# Shaping a minibinder against a Desulfosarcina ovata protein

The target is a nucleotidyltransferase domain-containing protein from Desulfosarcina ovata.

Target sequence: MSHLDQNSRNEPFDISVWQRTNEKKRQEREWQRLKVYDRTWEAIDRLKERYPFDAVYFFGSLTKPYKFFGSSDIDIGIEGLNKYLHYRFISDLTGLLKREIDVVRLEDCPFAGTIRKWGVQWKRRK

The binder has 66 residues and meets the target with two helices.

Starting design: HETELQRQIREGIAFSREQKSDAQEELRNHLRKRGSSSPRSIKAIRELQALIDEFQRTIDRLQANL

Here is the predicted structure of the unmutated complex.
Amino acid sequence: MSHLDQNSRNEPFDISVWQRTNEKKRQEREWQRLKVYDRTWEAIDRLKERYPFDAVYFFGSLTKPYKFFGSSDIDIGIEGLNKYLHYRFISDLTGLLKREIDVVRLEDCPFAGTIRKWGVQWKRRK
Amino acid sequence: HETELQRQIREGIAFSREQKSDAQEELRNHLRKRGSSSPRSIKAIRELQALIDEFQRTIDRLQANL
């Protein structure tokens, strides 16, 4: 039972109000996805100087329109980072983004090929 | 046979089912990767489950108006 129960109890059903409200909520989640994606892109840019890597790929729901939720992970594949820096990189990235981060080393990942093929590769923005 | 309102309601149901399915997929992915043992993981599971339940309640309300 959500905090919205007061509204559902006291109001007759109106399909047009529901449609607008549902679409607004859906668009708000999509705007949050785009915002998180941009912040993640910028965070990688900042960390590149301290954490030299050959490639970073984004994958999972962050890269899929309308499929990212407030508690969704940020899914990242990294290639060419010294393995002894891996957890330090995660710690710093988590500190910048303050949400669930899943970082896999492509060197150790059995689905690295899928990530390279279908993921979105980070590039420094101009 | 079908009124414009009924058509809109059925479209709303289909749309809400799609959103529920997307949230369920995200929950399954989370459990596959992290399990349920950390406080952060527990919070994420609860939030996804609450969202799934909200979509289901929306489906139920729409169905009641057919």

The site on the target spans a nonpolar patch (F13, I15, W18), a basic helix face (K25, R26, R29), a loop (K67, F69, S71, S72) and an acidic patch (D73, D75, E100, D102).

Nothing here is measured: all structures and effects on binding are computed. Each mutant is made from, and compared with, the working design, meaning the best design so far. Changes always refer to binder residues.

## The loop around target K67 and F69

Problem: How does binding shift, if at all, with Q8W and D22I?

Solution: Predicted binding shifts sharply downward. In binder helix 1, Q8 only grazes the target, while D22 forms a salt bridge with target K67 and rests against F69. Isoleucine cannot pair with that charge, which may explain the loss. However, the mutant cannot be placed reliably on the target, and neither change is tested alone.

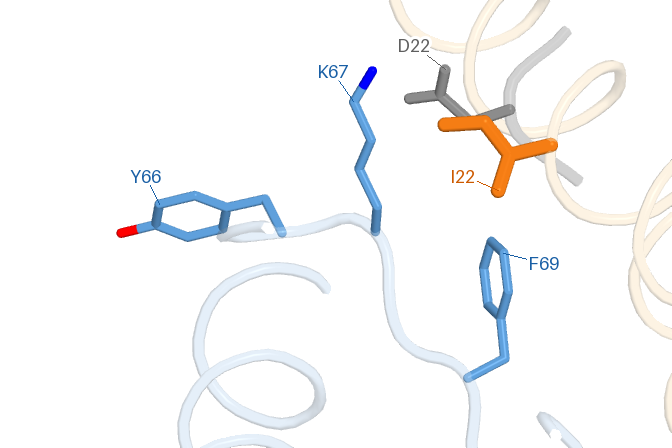
D22I, with the old side chain in gray, the new one in orange, and target Y66, K67 and F69 in blue. Here and below, any dashes link polar atoms that lie close in one sampled model; the description keeps to bonds found in a majority of the models.

Problem: What happens to binding with E26N and E54Y?

Solution: It is predicted to go down. Binder E26 hydrogen-bonds to target S61 and S72; the shorter asparagine keeps S72 but trades S61 for the K67 backbone. In helix 2, E54Y replaces a salt bridge to target K25 with packing against H3 and a hydrogen bond to W18. Binder R34 also loses its salt bridges, so weaker charge pairing may contribute.

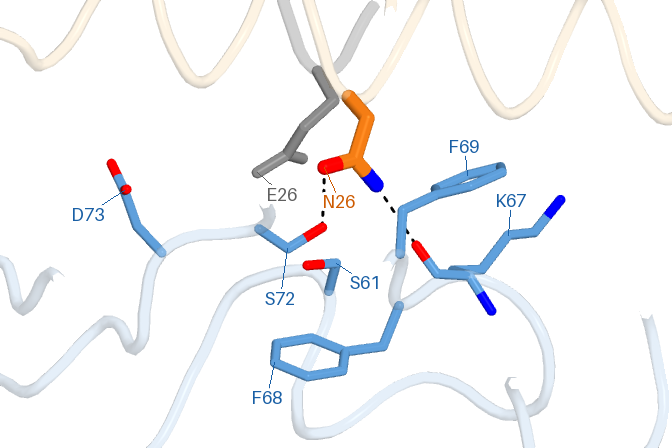
E26N beside target S61, K67, F69 and S72.

Problem: Would D22V with R57W count as affinity-maturing?

Solution: No, the pair severely erodes predicted affinity. Binder R57, in helix 2, only brushes target S2, whereas valine at 22 removes the charge that pairs with target K67. No dependable binding arrangement emerges. Both mutants with a nonpolar residue at 22 fare badly, suggesting that aspartate matters, though each carries another change.

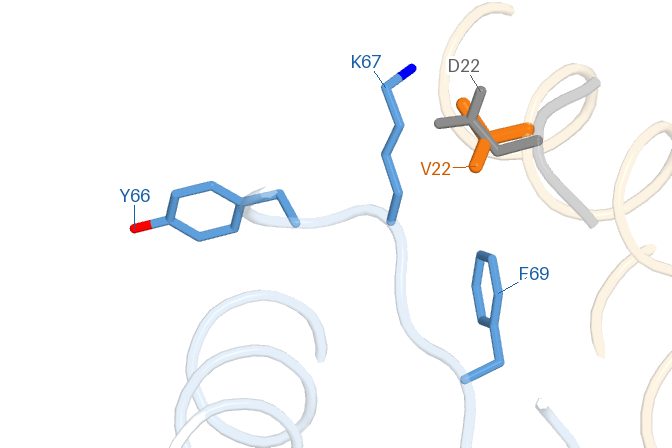
D22V near target Y66, K67 and F69.

## Target F13, the W18 helix and the periphery

Problem: Would R61L leave the binder holding the target any differently from the working design?

Solution: No, essentially no differently in the prediction. Late in helix 2, R61 skims target S8 and F13. Leucine settles against F13, but binder L48 loses contact with target F69, perhaps offsetting that gain. The change is not kept.

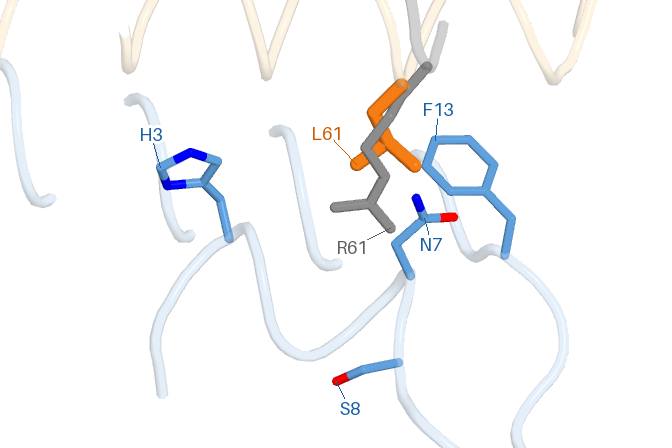
R61L with target H3, N7, S8 and F13.

Problem: Which way, if either, does Q19M shift binding?

Solution: Computed binding shifts far downward. Binder Q19, in helix 1, hydrogen-bonds to target R29. Methionine lacks the amide oxygen that suits an arginine partner. That is a possible cause, but the mutant's placement is too uncertain to reveal its contacts.

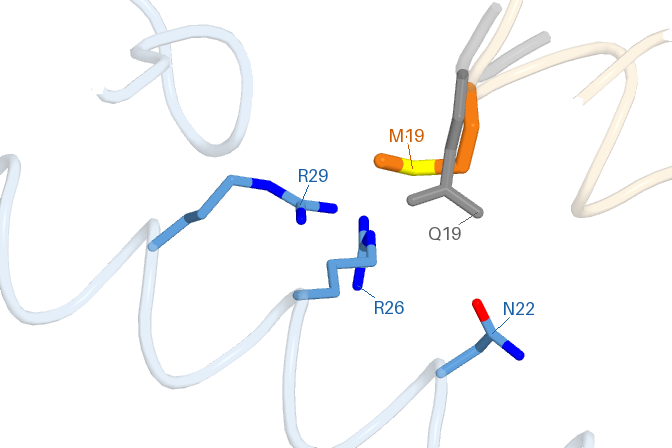
Q19M facing target N22, R26 and R29.

Problem: What becomes of binding in the N65I mutant?

Solution: It is expected to fall steeply. N65, at the end of helix 2, lies against target F13. Isoleucine might seem a natural partner for an aromatic ring, yet no reliable complex is predicted. The contacts do not explain why.

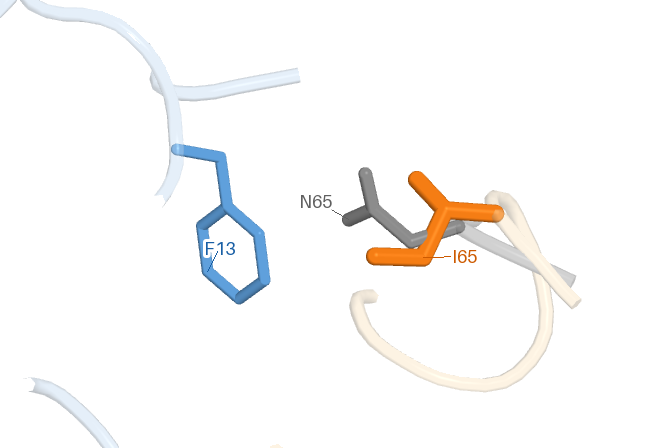
N65I next to target F13.

Problem: Is L31I an affinity-maturing change?

Solution: No, modelled affinity stays about flat. Neither side chain at this helix 1 position makes lasting contact with the target, which may be why the swap is tolerated. Elsewhere, binder R61 gains packing against target F13, and binder E26 loses its hydrogen bond to target S61. L31 stays.

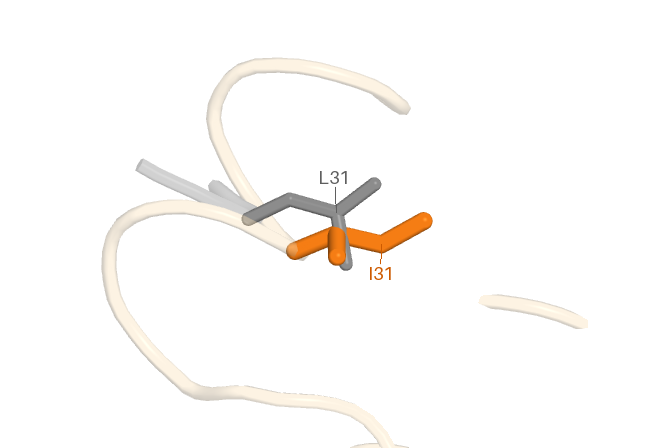
L31I, with no target residue close enough to be drawn.

Problem: Would A23G with L62F bind any differently from the working design?

Solution: Yes, far more weakly, by prediction. Glycine in helix 1 removes the methyl group resting on target F69. In helix 2, phenylalanine meets target F13 and W18 as leucine does. Despite new contacts elsewhere, binder E54 loses its salt bridge to target K25, and binder N65 leaves target F13. Lost packing, a more flexible helix or crowding could each contribute.

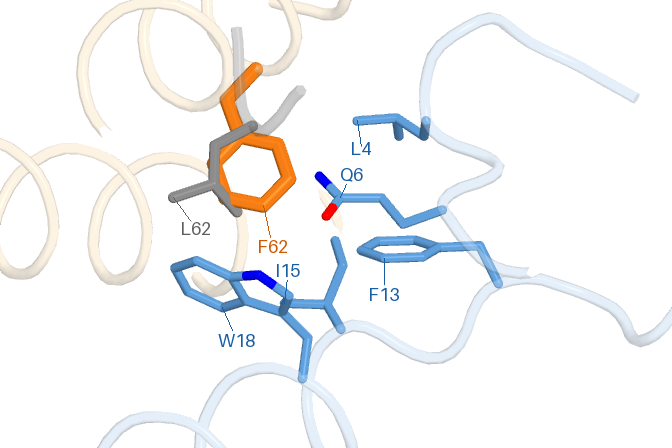
L62F among target F13, I15 and W18.

Problem: How does binding shift, if at all, with G12K and Q19L?

Solution: Predicted binding hardly shifts. In helix 1, the new K12 hydrogen-bonds to the target's Q19. Binder L19 gives up the bond to target R29 and lies against W18, N22 and R26. The binder moves, and its L5 and I9 leave target I15. The R29 bond thus appears dispensable here, so its loss may not fully explain Q19M. Neither change is kept.

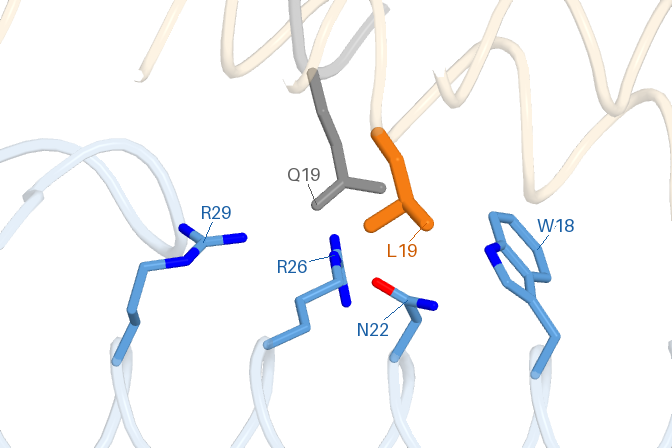
Q19L with target W18, N22, R26 and R29.

Problem: What does L62V do to binding?

Solution: Binding is expected to drop. Valine still touches target F13 and W18, while binder E26 loses its bond to target S61 and other helix 1 residues gain contacts. Valine is shorter than leucine and less suited to helices, so it may seat helix 2 less well.

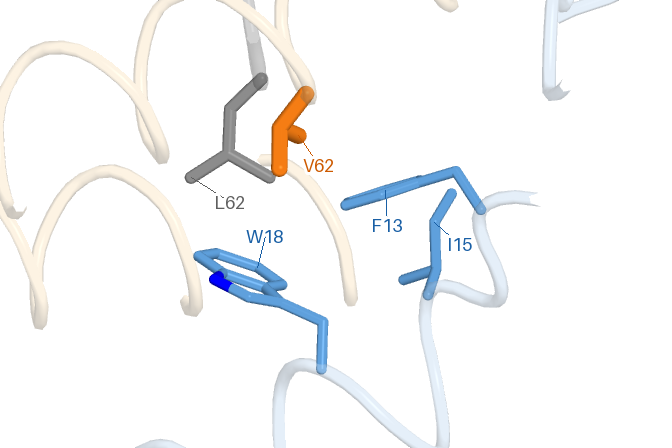
L62V against target F13, I15 and W18.

## The target's acidic patch, R26 and loop serines

Problem: Would R34V mature affinity?

Solution: No, it erodes computed affinity. R34, at the end of helix 1, forms salt bridges with target D73 and E100 and a hydrogen bond to the I101 backbone. Valine makes no lasting contact, probably because it is too short and has no polar group. A new bond from binder H30 to the target's S71 backbone apparently does not compensate.

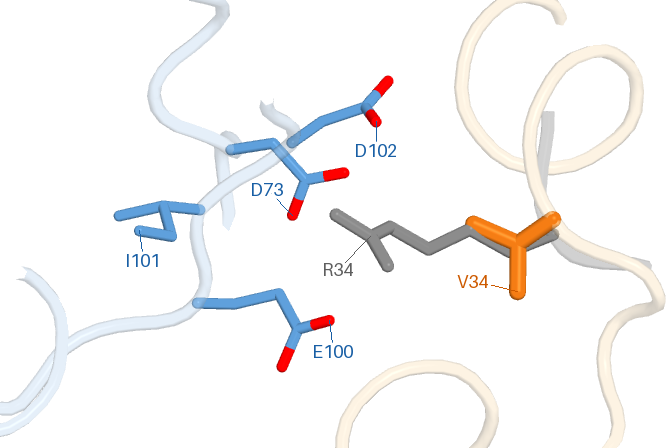
R34V beside target D73, E100, I101 and D102.

Problem: Would F15L bind any differently from the working design, which is still the starting sequence?

Solution: Yes, it is predicted to bind more strongly. In helix 1, F15 leans on target R26, whereas leucine only grazes N22 and R26. Binder F55 and R61 gain packing against target F69 and F13, respectively, although the bond to target R29 and the salt bridges to E100 disappear. A smaller side chain may let the helices settle better. F15L joins the working design.

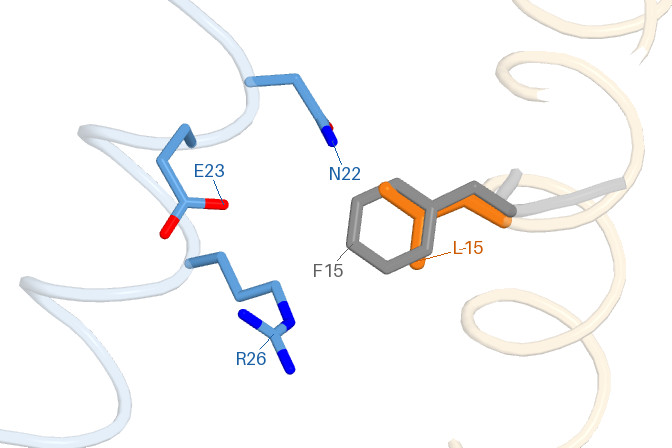
F15L near target N22, E23 and R26.

Problem: Does binding shift with L48F, and in which direction?

Solution: Modelled binding shifts upward. In helix 2, L48 touches target F69; phenylalanine keeps that contact and also reaches S71. The broader ring plausibly covers this loop more fully and suits its aromatic partner. Binder R34 also regains its salt bridge to target E100. L48F is carried forward with F15L.

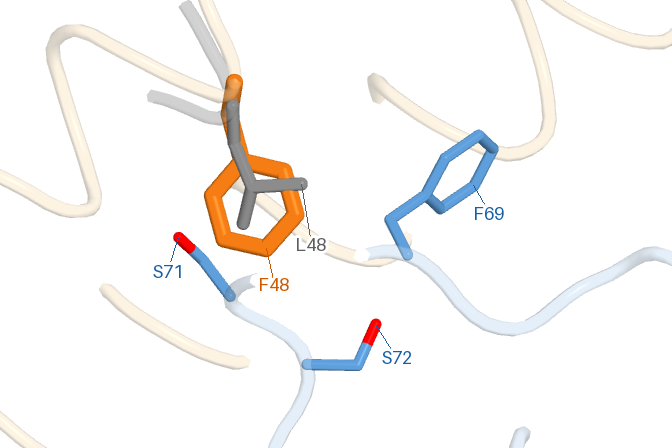
L48F alongside target F69, S71 and S72.

Problem: What happens to binding in the E26P mutant?

Solution: It is predicted to fall sharply. Binder E26 hydrogen-bonds to target S61 and S72 and rests on F69; proline keeps none of this. Binder K33 and R34 also lose part of their hold on the acidic patch. Proline lacks a backbone amide hydrogen and may distort helix 1, spreading the damage.

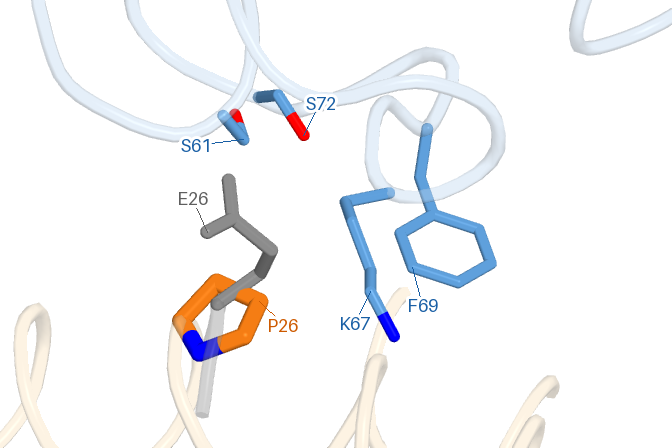
E26P with target S61, K67, F69 and S72.

Problem: Does R34W qualify as affinity-maturing?

Solution: No, predicted affinity stays roughly level. Tryptophan gives up arginine's salt bridges but hydrogen-bonds to target D73 and lies against I101 and D102. Set beside R34V, this suggests that reach and a hydrogen-bond donor matter more here than charge itself. The working design keeps R34.

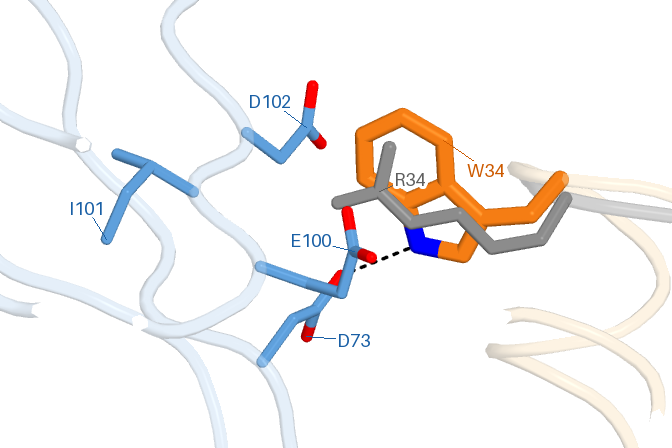
R34W facing target D73, E100, I101 and D102.

## From target R26 to W18 and F13

Problem: Would L15M alter binding relative to the working design?

Solution: No, computed binding is essentially the same. In the working design, L15 now rests against target R26, while methionine only brushes N22 and R26. Either nonaromatic side chain seems to fit, and leucine stays.

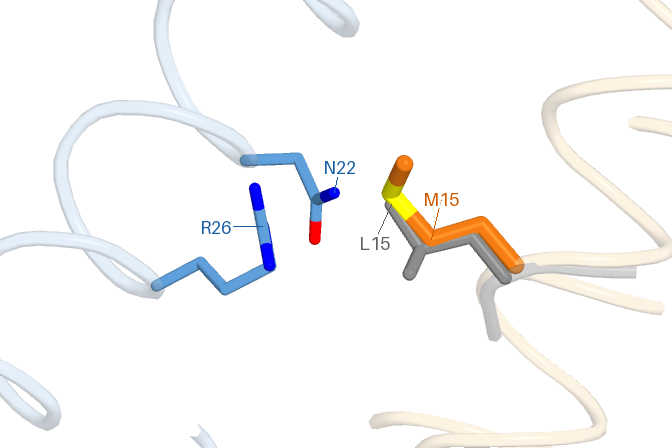
L15M near target N22 and R26.

Problem: How does binding shift, if at all, with H30N and T58D?

Solution: It shifts upward in the prediction. Position 30, in helix 1, has no lasting target contact before or after. In helix 2, aspartate keeps threonine's packing against target W18 and adds a hydrogen bond, plausibly with the indole NH. Binder Q19 gains bonds to target N22 and R29, while binder R34 loses its bond to target I101. T58D offers the more visible explanation, but neither change is tested alone. Both are carried forward.

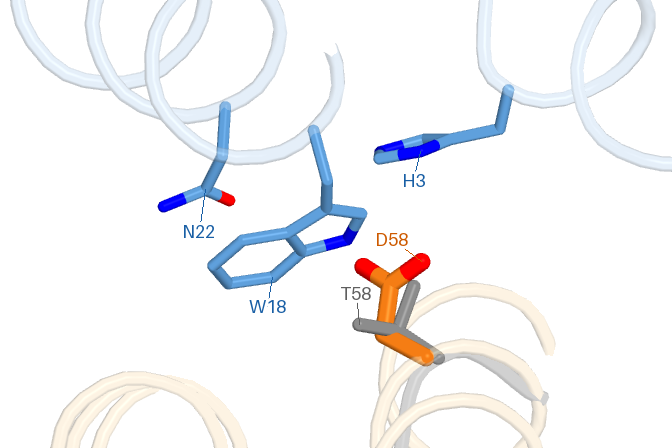
T58D beside target H3, W18 and N22.

Problem: What happens to binding with R61F?

Solution: It is expected to stay put. Binder R61 already lies against target F13, and phenylalanine extends that contact to L4 and W18. Neighbors rearrange, with binder L62 trading target F13 for I15. As with R61L, added nonpolar contact brings no clear benefit, and the change is not kept.

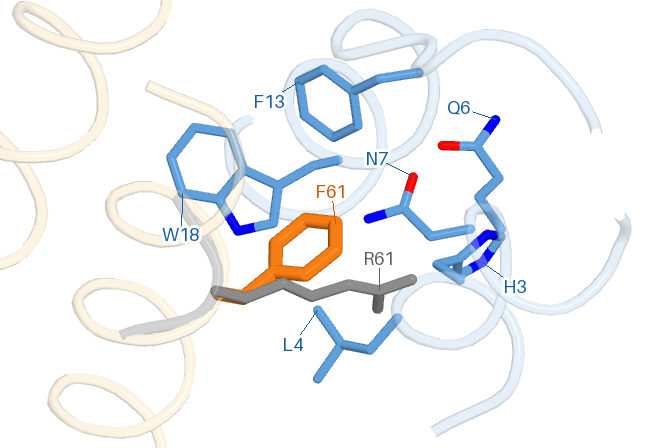
R61F among target L4, F13 and W18.

## The whole interface

The best design carries F15L, H30N, L48F and T58D, and is predicted to bind far better than the starting design, with a confidently modelled interface.

Final design: HETELQRQIREGIALSREQKSDAQEELRNNLRKRGSSSPRSIKAIREFQALIDEFQRDIDRLQANL

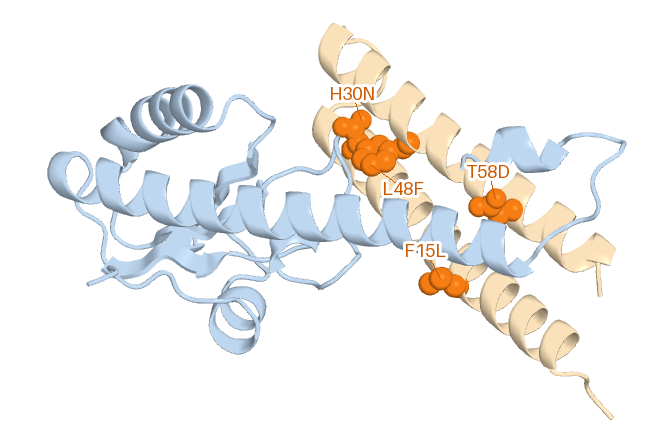
The final complex, with the target in pale blue, the binder in pale orange and the side chains that differ from the start as orange spheres.

At the target's loop, the predictions favor surrounding F69 with nonpolar binder residues: A23, L51, F55 and an aromatic ring at 48. Beside them, they favor acidic binder residues, D22 for target K67 and E26 for target S61 and S72. The acidic patch is met by binder K33, R34 and R40, although tryptophan serves about as well at 34.

Along the target's helix, the predictions favor leucine or methionine at binder position 15, glutamine at 19 and glutamate at 54, opposite target K25. Aspartate at 58 suits target W18, at least in company with binder N30. Binder L5, I9, L62 and N65 cover the nonpolar patch, where a more hydrophobic residue at 61 adds little.

The predictions argue against proline at 26, methionine at 19, valine at 34 or 62, and isoleucine at 65. With less certainty, because the changes come in pairs, they also disfavor removing the acids at 22, 26 and 54, glycine at 23 and phenylalanine at 62. Overall, they favor closely fitted packing that preserves the polar partnerships around it.